Side-chain edits at an antibody interface with LptE

The binder, an antibody Fv, covered a surface of the LPS-assembly lipoprotein LptE from Candidatus Paracaedibacteraceae formed mainly by β-strands, where small residues lay among long, charged side chains. All structures and binding changes described here were computed, and none was measured experimentally.

Target: MNQLQRILILPILAYGLSSCGFSPMYCGDRSQTQAICLTVKGDGFFAYKFRRELEKQLAILPRLNNQEYKLAITLSETKAAATYAEDASITRSQITVHASYQLRHMDRAIGEFKNEVTTSYPVVATDEFITRNADQAAITRAAIALAEDVARDVNRLLRTDGKNP

Starting design: VH: EVQLVESGGGLVRPGRSLRLSCTVSGFPFELLDMSWVRQAPGKGLEWISFIGNEFFGGTKEYAASVKGRFTISRDDSKNIAYLQMNSLKTEDTAVYYCTRLFYVRSSSSSSYGMPVWGQGTTVTVSS VL: DIQMTQSPSSLSASVGDRVTITCRTSQDIGDALAWYQQKPGKAPKLLIFDTARLLTGVPSRFSGSGSGTVFTLTISSLQPEDFAAYYCQQILTVSATFGQGTRLEIK

Folding the sequences together gives this model.
Amino acid sequence: MNQLQRILILPILAYGLSSCGFSPMYCGDRSQTQAICLTVKGDGFFAYKFRRELEKQLAILPRLNNQEYKLAITLSETKAAATYAEDASITRSQITVHASYQLRHMDRAIGEFKNEVTTSYPVVATDEFITRNADQAAITRAAIALAEDVARDVNRLLRTDGKNP
Amino acid sequence: EVQLVESGGGLVRPGRSLRLSCTVSGFPFELLDMSWVRQAPGKGLEWISFIGNEFFGGTKEYAASVKGRFTISRDDSKNIAYLQMNSLKTEDTAVYYCTRLFYVRSSSSSSYGMPVWGQGTTVTVSS
Amino acid sequence: DIQMTQSPSSLSASVGDRVTITCRTSQDIGDALAWYQQKPGKAPKLLIFDTARLLTGVPSRFSGSGSGTVFTLTISSLQPEDFAAYYCQQILTVSATFGQGTRLEIK
């Protein structure tokens, strides 16, 4: 067990005392990949899928320097009817997922961004099971796409950090 | 666009207390670091206090001129930063600005230092 | 706290003049210096960060230079809207202290 796992044990203990939507801090520990410490605020199925995908994307970023970075992210989602039948029943729903995030180096924000992804899924008024499965599939696609967008922005910032314009 | 609105200024006697509020919109407040800066009539800008966000430890800093008397705080659920001013002195008379501290190097944003300021709230401390 | 000293404290100049304002710091701050403009009754506006980088929308007649403990703000050809107060600020630490200011007045 390395030193990062020992540090994470302390946040996990505090996390067990309070459930407030913050994930424990996660830092990559490989010397060959960029060290980025991630904290995500958000809970539920969307946040779980997003965090898992983002951790994967960040873990494979090539090491460009020996600096350590911190990434803080807050998540939200909105849902709205997208289309209606003639009887005013909903036939499609639209989900928009949002991420706002800030990358820091040595306690200074070096970038902040907003991103969003909009997706839709069919609503079958007579079958809640089909509708829930479509909802979860749509959220999963949106979470993956959003995580890819965030990772792309982070990688772009890392490539330009410390360089002249 | 981040927007900041100060409130809570007024006329108060020396030795009394006053609480200033800074309401924040346009970006998730929980990600922002906030500062208070004041300007006495006819004088220059004076940095007073800083509060970091909870993602990065929520650290607080104070200028020597107010340390021990003023307290900075935040309520992320309400998108408000506070400056509690105790034991007020006549030299605390000023326009009080809230502002965000932000340093952006090489992003698409050109913001750095304190690029966003409120319009200020006036505090007058007199007998 | 890092002490910031500006000179001159006030300056009279005419439209079209070239002016320079100097900021000295009590310790080495690298390039972590910002410049602000403030007009009467208004909040300050950020002009320059990291010594020489202009904020988007700031006219190119403004420039900054320096490093370490001595920094300058230069306005190459004064315009009527440039008559204001100017402040430097160290941005190395969150205790981001200001210089005492320079008033630039029309001659």

Numbering is sequential along each chain. Binder residues carry the prefix VH or VL; unprefixed residues belong to LptE. Each mutant was made from, and compared with, the incumbent, the best design up to that point.

1. The first mutant combined VH F55N and VH F102W. VH F55 had packed against F22, T39, K41, A72 and I73, and VH F102 against A109 and E112. Predicted binding was greatly reduced, and no reliable pose emerged. Asparagine probably could not replace the ring's broad nonpolar surface, although the larger tryptophan may also have interfered.

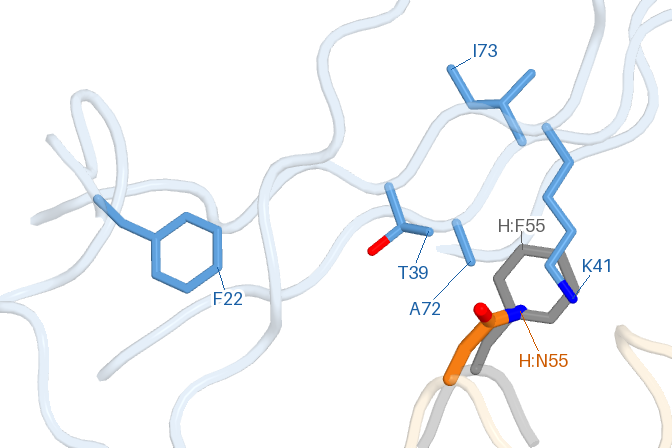
VH F55N beside F22, T39, K41, A72 and I73, with the old side chain gray, the new one orange and target residues blue. Each close-up shows one of several predicted models, with close polar atoms joined by dashes; the text counts only contacts that most of the models share.

2. VH D33S removed a salt bridge to R104, while VH F55R replaced the same phenylalanine. This mutant was predicted to bind far worse and could not be placed with confidence. Both edits added net positive charge near basic target residues, a plausible source of repulsion.

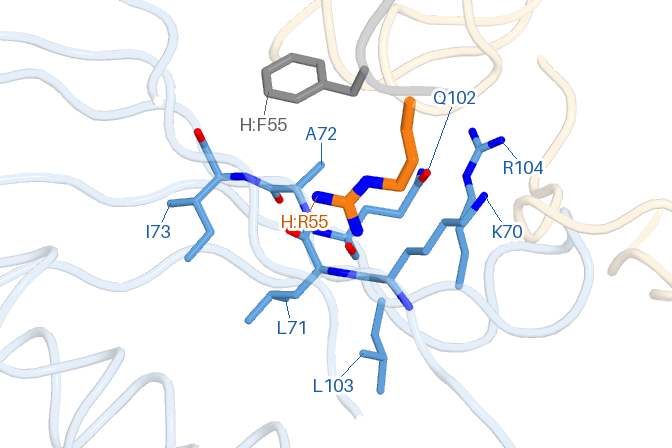
VH F55R, overlaid on the incumbent's pose, with K70, A72, I73 and R104.

3. VH L31, which rested on A72, T74 and S100, received the edit VH L31F, together with VH F55Y. The pair was expected to reduce affinity sharply. No dependable pose was obtained; two enlarged side chains may have crowded A72, or the added hydroxyl may have lacked a partner.

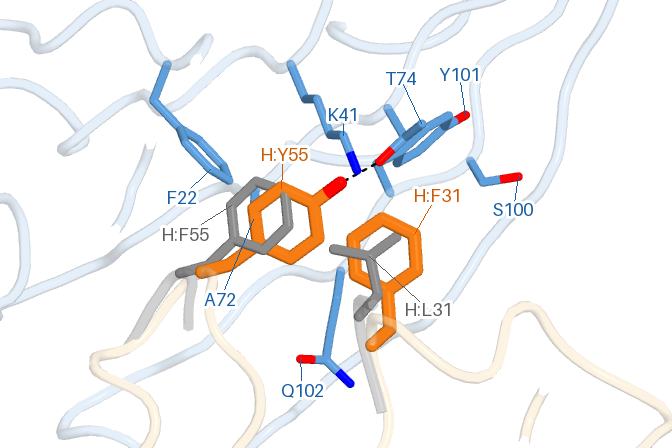
VH L31F and VH F55Y near F22, K41, A72, T74 and S100.

4. VH F56L altered a ring lying against K70, A72 and R104, and VH S106R altered a serine that only grazed T160. Together they were predicted to destabilize the complex severely, leaving its geometry uncertain. Leucine lacks the aromatic face that can engage lysine and arginine, but the added charge could also have been responsible.

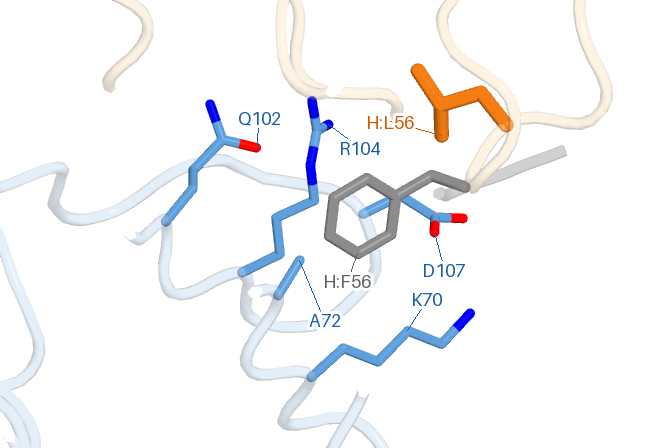
VH F56L among K70, A72, Q102 and R104.

5. VH L31Y changed the leucine over A72, T74 and S100, and VH Y103A truncated a tyrosine that contacted R108 and I110. Predicted binding fell steeply. Without a trustworthy pose, the effects of a bulkier, more polar residue at one site and lost packing at the other could not be separated.

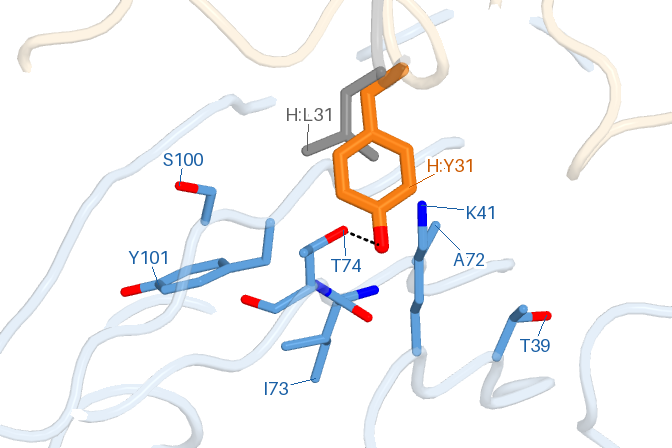
VH L31Y beside A72, I73, T74 and S100.

6. The same leucine was edited in VH L31Q, alongside VH N53D, whose asparagine had brushed Q102 and R104. The mutant was predicted to bind much worse and had no convincing pose. A polar amide may have been a poor substitute for leucine, and any attraction between aspartate and R104 did not compensate.

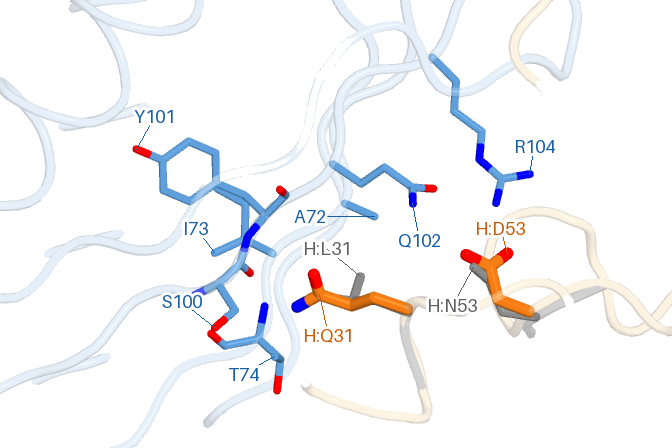
VH L31Q and VH N53D, overlaid on the incumbent's pose, with A72, T74, Q102 and R104.

7. VH R105Y and VL A32W replaced residues with marginal contacts, the former to I110 and D161 and the latter to R108. Predicted binding was improved, and this mutant became the incumbent. VH Y105 formed a backbone-to-backbone hydrogen bond with I110 and packed against L157 and N164. VL W32 lay against R108, and VH L31 gained contact with Y101. Either ring could have helped by covering underused surface.

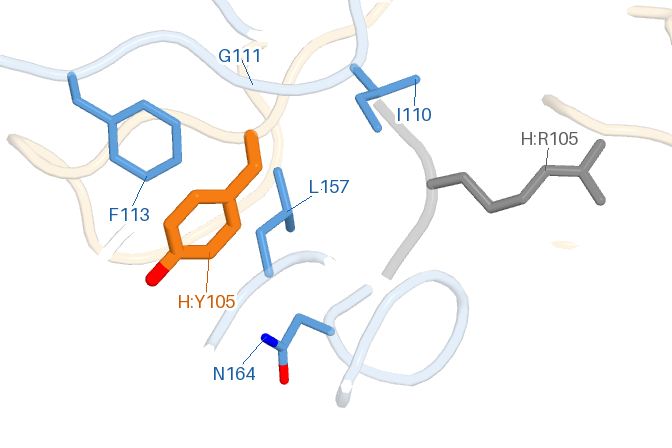
VH R105Y, with the earlier binder overlaid on the new pose, near I110, F113, L157 and N164.

8. VH N53D, at the fringe of Q102 and R104, was next paired with VH S106Y, where serine had no persistent contact. The edits were predicted to weaken binding greatly, and no reliable pose remained. The sparse original contacts did not explain this; either residue may have supported its loop's conformation.

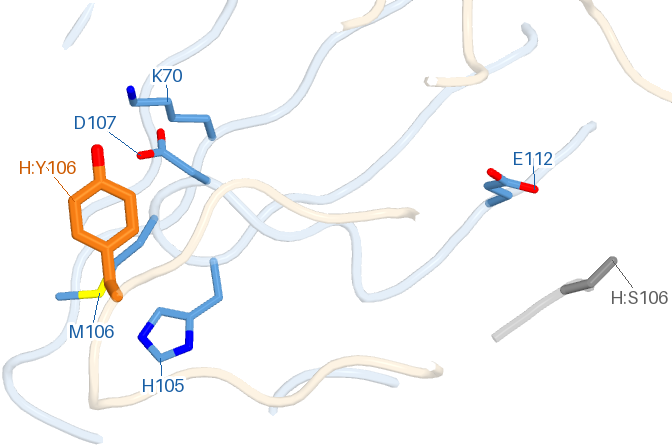
VH S106Y, overlaid on the incumbent's pose, with K70, H105, D107 and E112.

9. VH G26R and VH F27I altered a glycine whose backbone hydrogen-bonded to K114 and a ring packed against E112 and K114. The mutant was predicted to bind worse. VH R26 scarcely reached K114, VH I27 made no lasting contact, and VH P28 lost T74. This part of CDR-H1 had probably shifted away from the strands.

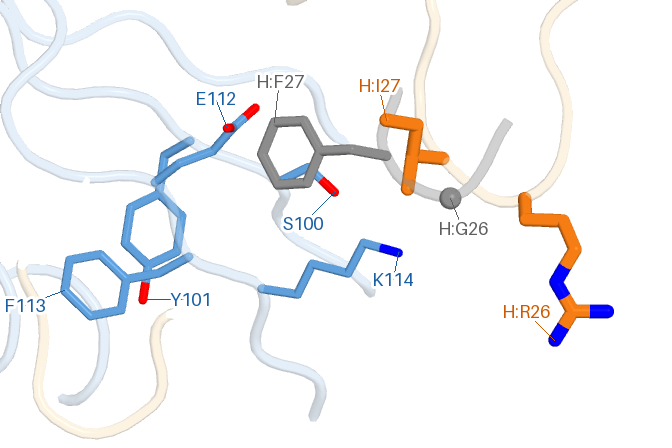
VH G26R and VH F27I near S100, E112, F113 and K114.

10. VH Y105N replaced the tyrosine engaging I110, L157 and N164, and VL T56S changed a residue without steady target contact. Predicted binding was essentially unchanged, and the incumbent was retained. Neither new residue held a contact. The tyrosine therefore seemed dispensable here, hinting that VL W32 had contributed to the earlier gain.

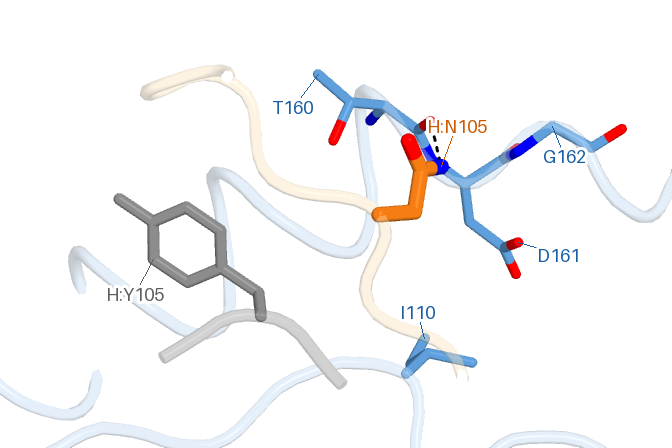
VH Y105N, with the earlier binder overlaid on the new pose, near I110, T160 and D161.

11. VH F55S and VH F56G removed both CDR-H2 rings, which together spanned the patch from F22 and K41 across A72 to K70 and R104. A large reduction in affinity was expected, with no credible pose. Serine and glycine presumably left this patch uncovered.

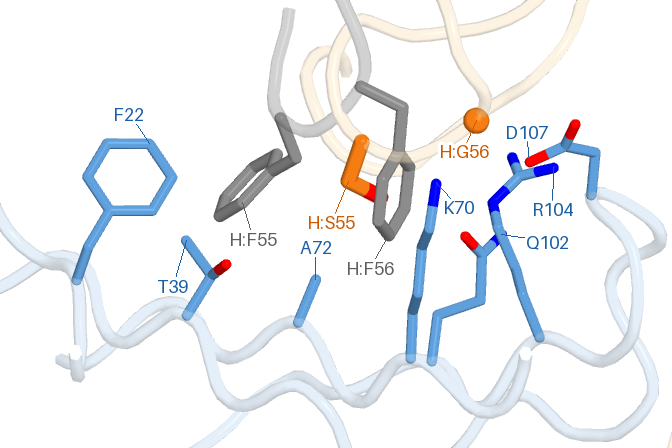
VH F55S and VH F56G with F22, T39, K70, A72 and R104.

12. VH F56E put an acid in place of the ring against K70, A72 and R104, while VL T56I changed a noncontacting threonine. The mutant was predicted to bind far worse, and its placement was unresolved. Since the VL position lay outside the contacts, the likelier cause was lost aromatic packing, which complementary charge did not replace.

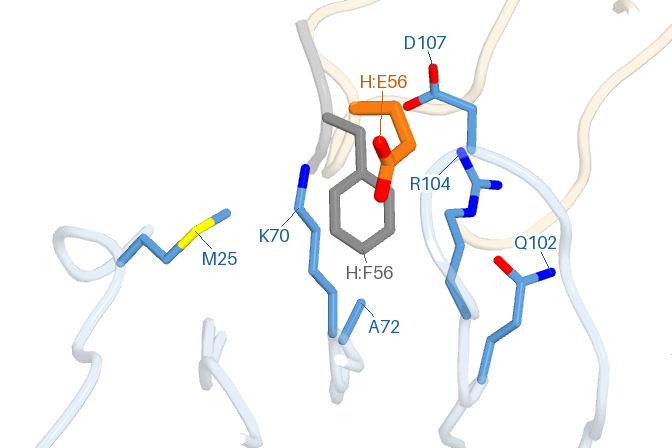
VH F56E, overlaid on the incumbent's pose, with K70, A72, Q102 and R104.

13. VH F27E replaced the ring against E112 and K114; VH E30W replaced a glutamate that formed a salt bridge with K41 and a hydrogen bond with T74. These edits were predicted to destabilize the complex greatly. No firm pose was found, but tryptophan could not have kept the salt bridge, and the new glutamate may have repelled E112.

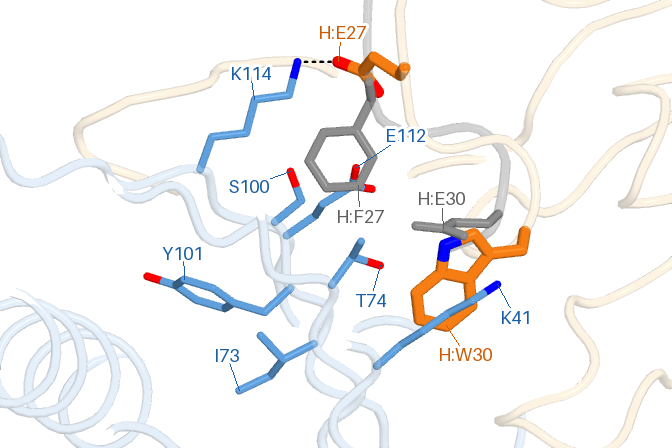
VH F27E and VH E30W near K41, T74, E112 and K114.

14. VH Y103P changed a tyrosine that by then only skimmed A109, and VL L92R changed a leucine with no stable contact. The combination was expected to enhance affinity and became the incumbent. VH P103 lightly touched R108 and A109, VL R92 made no steady contact, and VH E30 lost its packing against K41 while keeping the salt bridge. The contacts did not account for the gain, though proline may have stiffened CDR-H3 favorably.

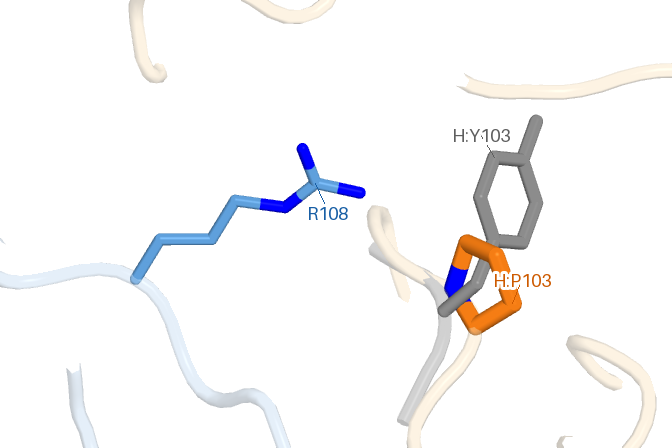
VH Y103P beside R108.

15. VH S110Y enlarged a noncontacting serine, and VL I91T altered a residue just touching R108. Predicted binding was reduced. VH Y110 packed against I110 and D161, the backbone of VL T91 hydrogen-bonded to R108, and VH E30 regained packing on K41. However, VH S107 lost its hydrogen bonds to the backbones of E112 and K114, and VL D50 lost its salt bridge to R108. These losses apparently outweighed the additions.

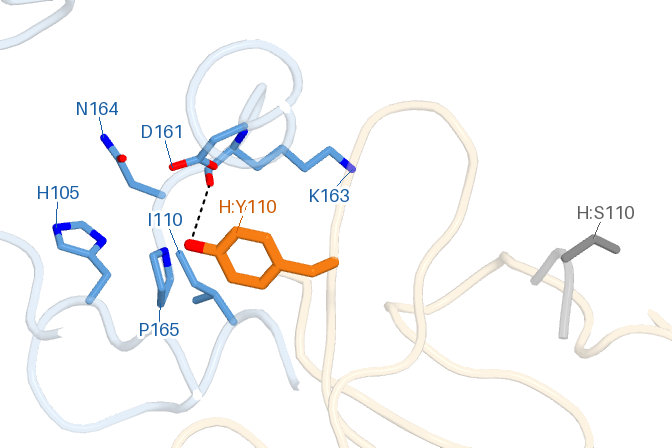
VH S110Y, with the earlier binder overlaid on the new pose, near I110, D161 and K163.

16. VH S110Y was also combined with VL V94T; neither original residue had steady target contact. This mutant was predicted to bind worse. Neither replacement engaged LptE, and contacts were lost between VH F102 and R108, VH V104 and I110, and VL D31 and K163. The shared tyrosine may have disturbed CDR-H3 in both mutants, although it was never tested alone.

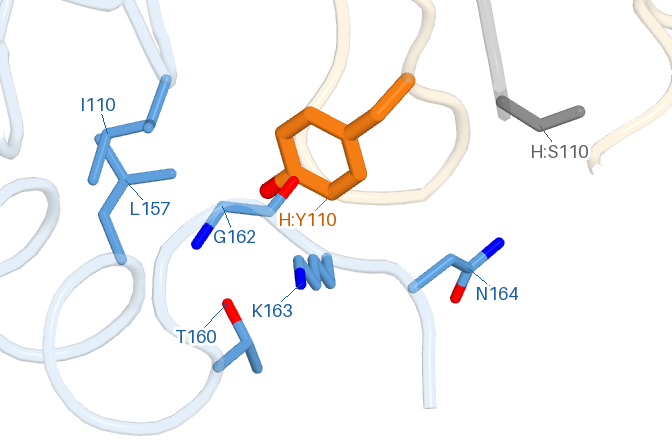
VH S110Y, with the earlier binder overlaid on the new pose, near I110, L157 and K163.

17. VH L31F was paired with VL W32Y. The leucine had packed against A72, T74, S100 and Y101, with a backbone hydrogen bond to Q102, while the tryptophan by then barely reached R108 and K163. The edits were predicted to weaken binding. VH F31 kept those contacts and added packing on I73 and Q102, VL Y32 packed against R108, and VH Y112 hydrogen-bonded to D161. Yet VH P28 lost T74 and S100, and VH F55 lost I73, suggesting that the larger residue at VH 31 displaced its neighbors.

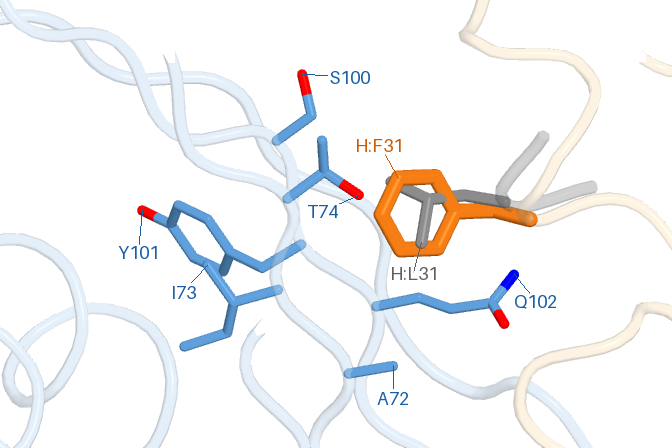
VH L31F among A72, I73, T74, S100, Y101 and Q102.

Mutant 14 was the best design overall. It carried VH Y103P, VH R105Y, VL A32W and VL L92R, had a confidently modelled interface, and was predicted to bind far better than the starting design.

Final design: VH: EVQLVESGGGLVRPGRSLRLSCTVSGFPFELLDMSWVRQAPGKGLEWISFIGNEFFGGTKEYAASVKGRFTISRDDSKNIAYLQMNSLKTEDTAVYYCTRLFPVYSSSSSSYGMPVWGQGTTVTVSS VL: DIQMTQSPSSLSASVGDRVTITCRTSQDIGDWLAWYQQKPGKAPKLLIFDTARLLTGVPSRFSGSGSGTVFTLTISSLQPEDFAAYYCQQIRTVSATFGQGTRLEIK

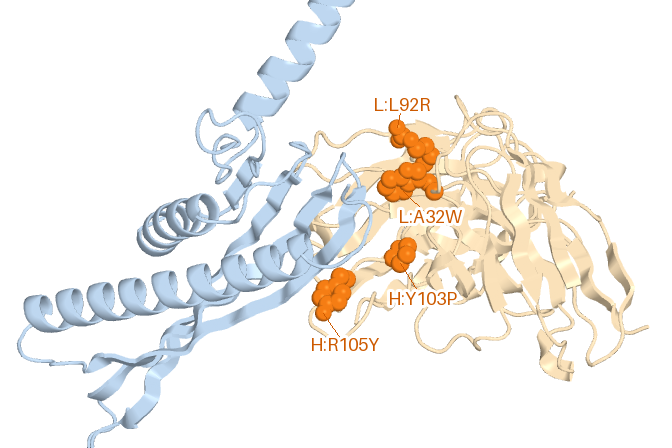
The final complex, with LptE pale blue, the binder pale orange and side chains differing from the start as orange spheres.

The predictions favored preserving the CDR-H1 and CDR-H2 core, although paired edits left individual contributions uncertain. That meant phenylalanines at VH 55 and 56 over the patch around A72, leucine at VH 31, and VH G26, F27 and P28 along K114, S100 and T74. Charge pairs accompanied this packing: VH E30 with K41, VH D33 with R104, VH R100 with E112, VL D31 with K163, and VL D50 with R108 and K163.

The predicted gains came from peripheral edits, favoring proline at VH 103 with arginine at VL 92, and tyrosine at VH 105 with tryptophan at VL 32. In the final model, VH Y105 and VH S107 paired through their backbones with the strand carrying I110 and E112. The predictions argued against replacing the core phenylalanines, enlarging VH 31, 106 or 110, introducing aspartate at VH 53, and adding contacts at the expense of established ones.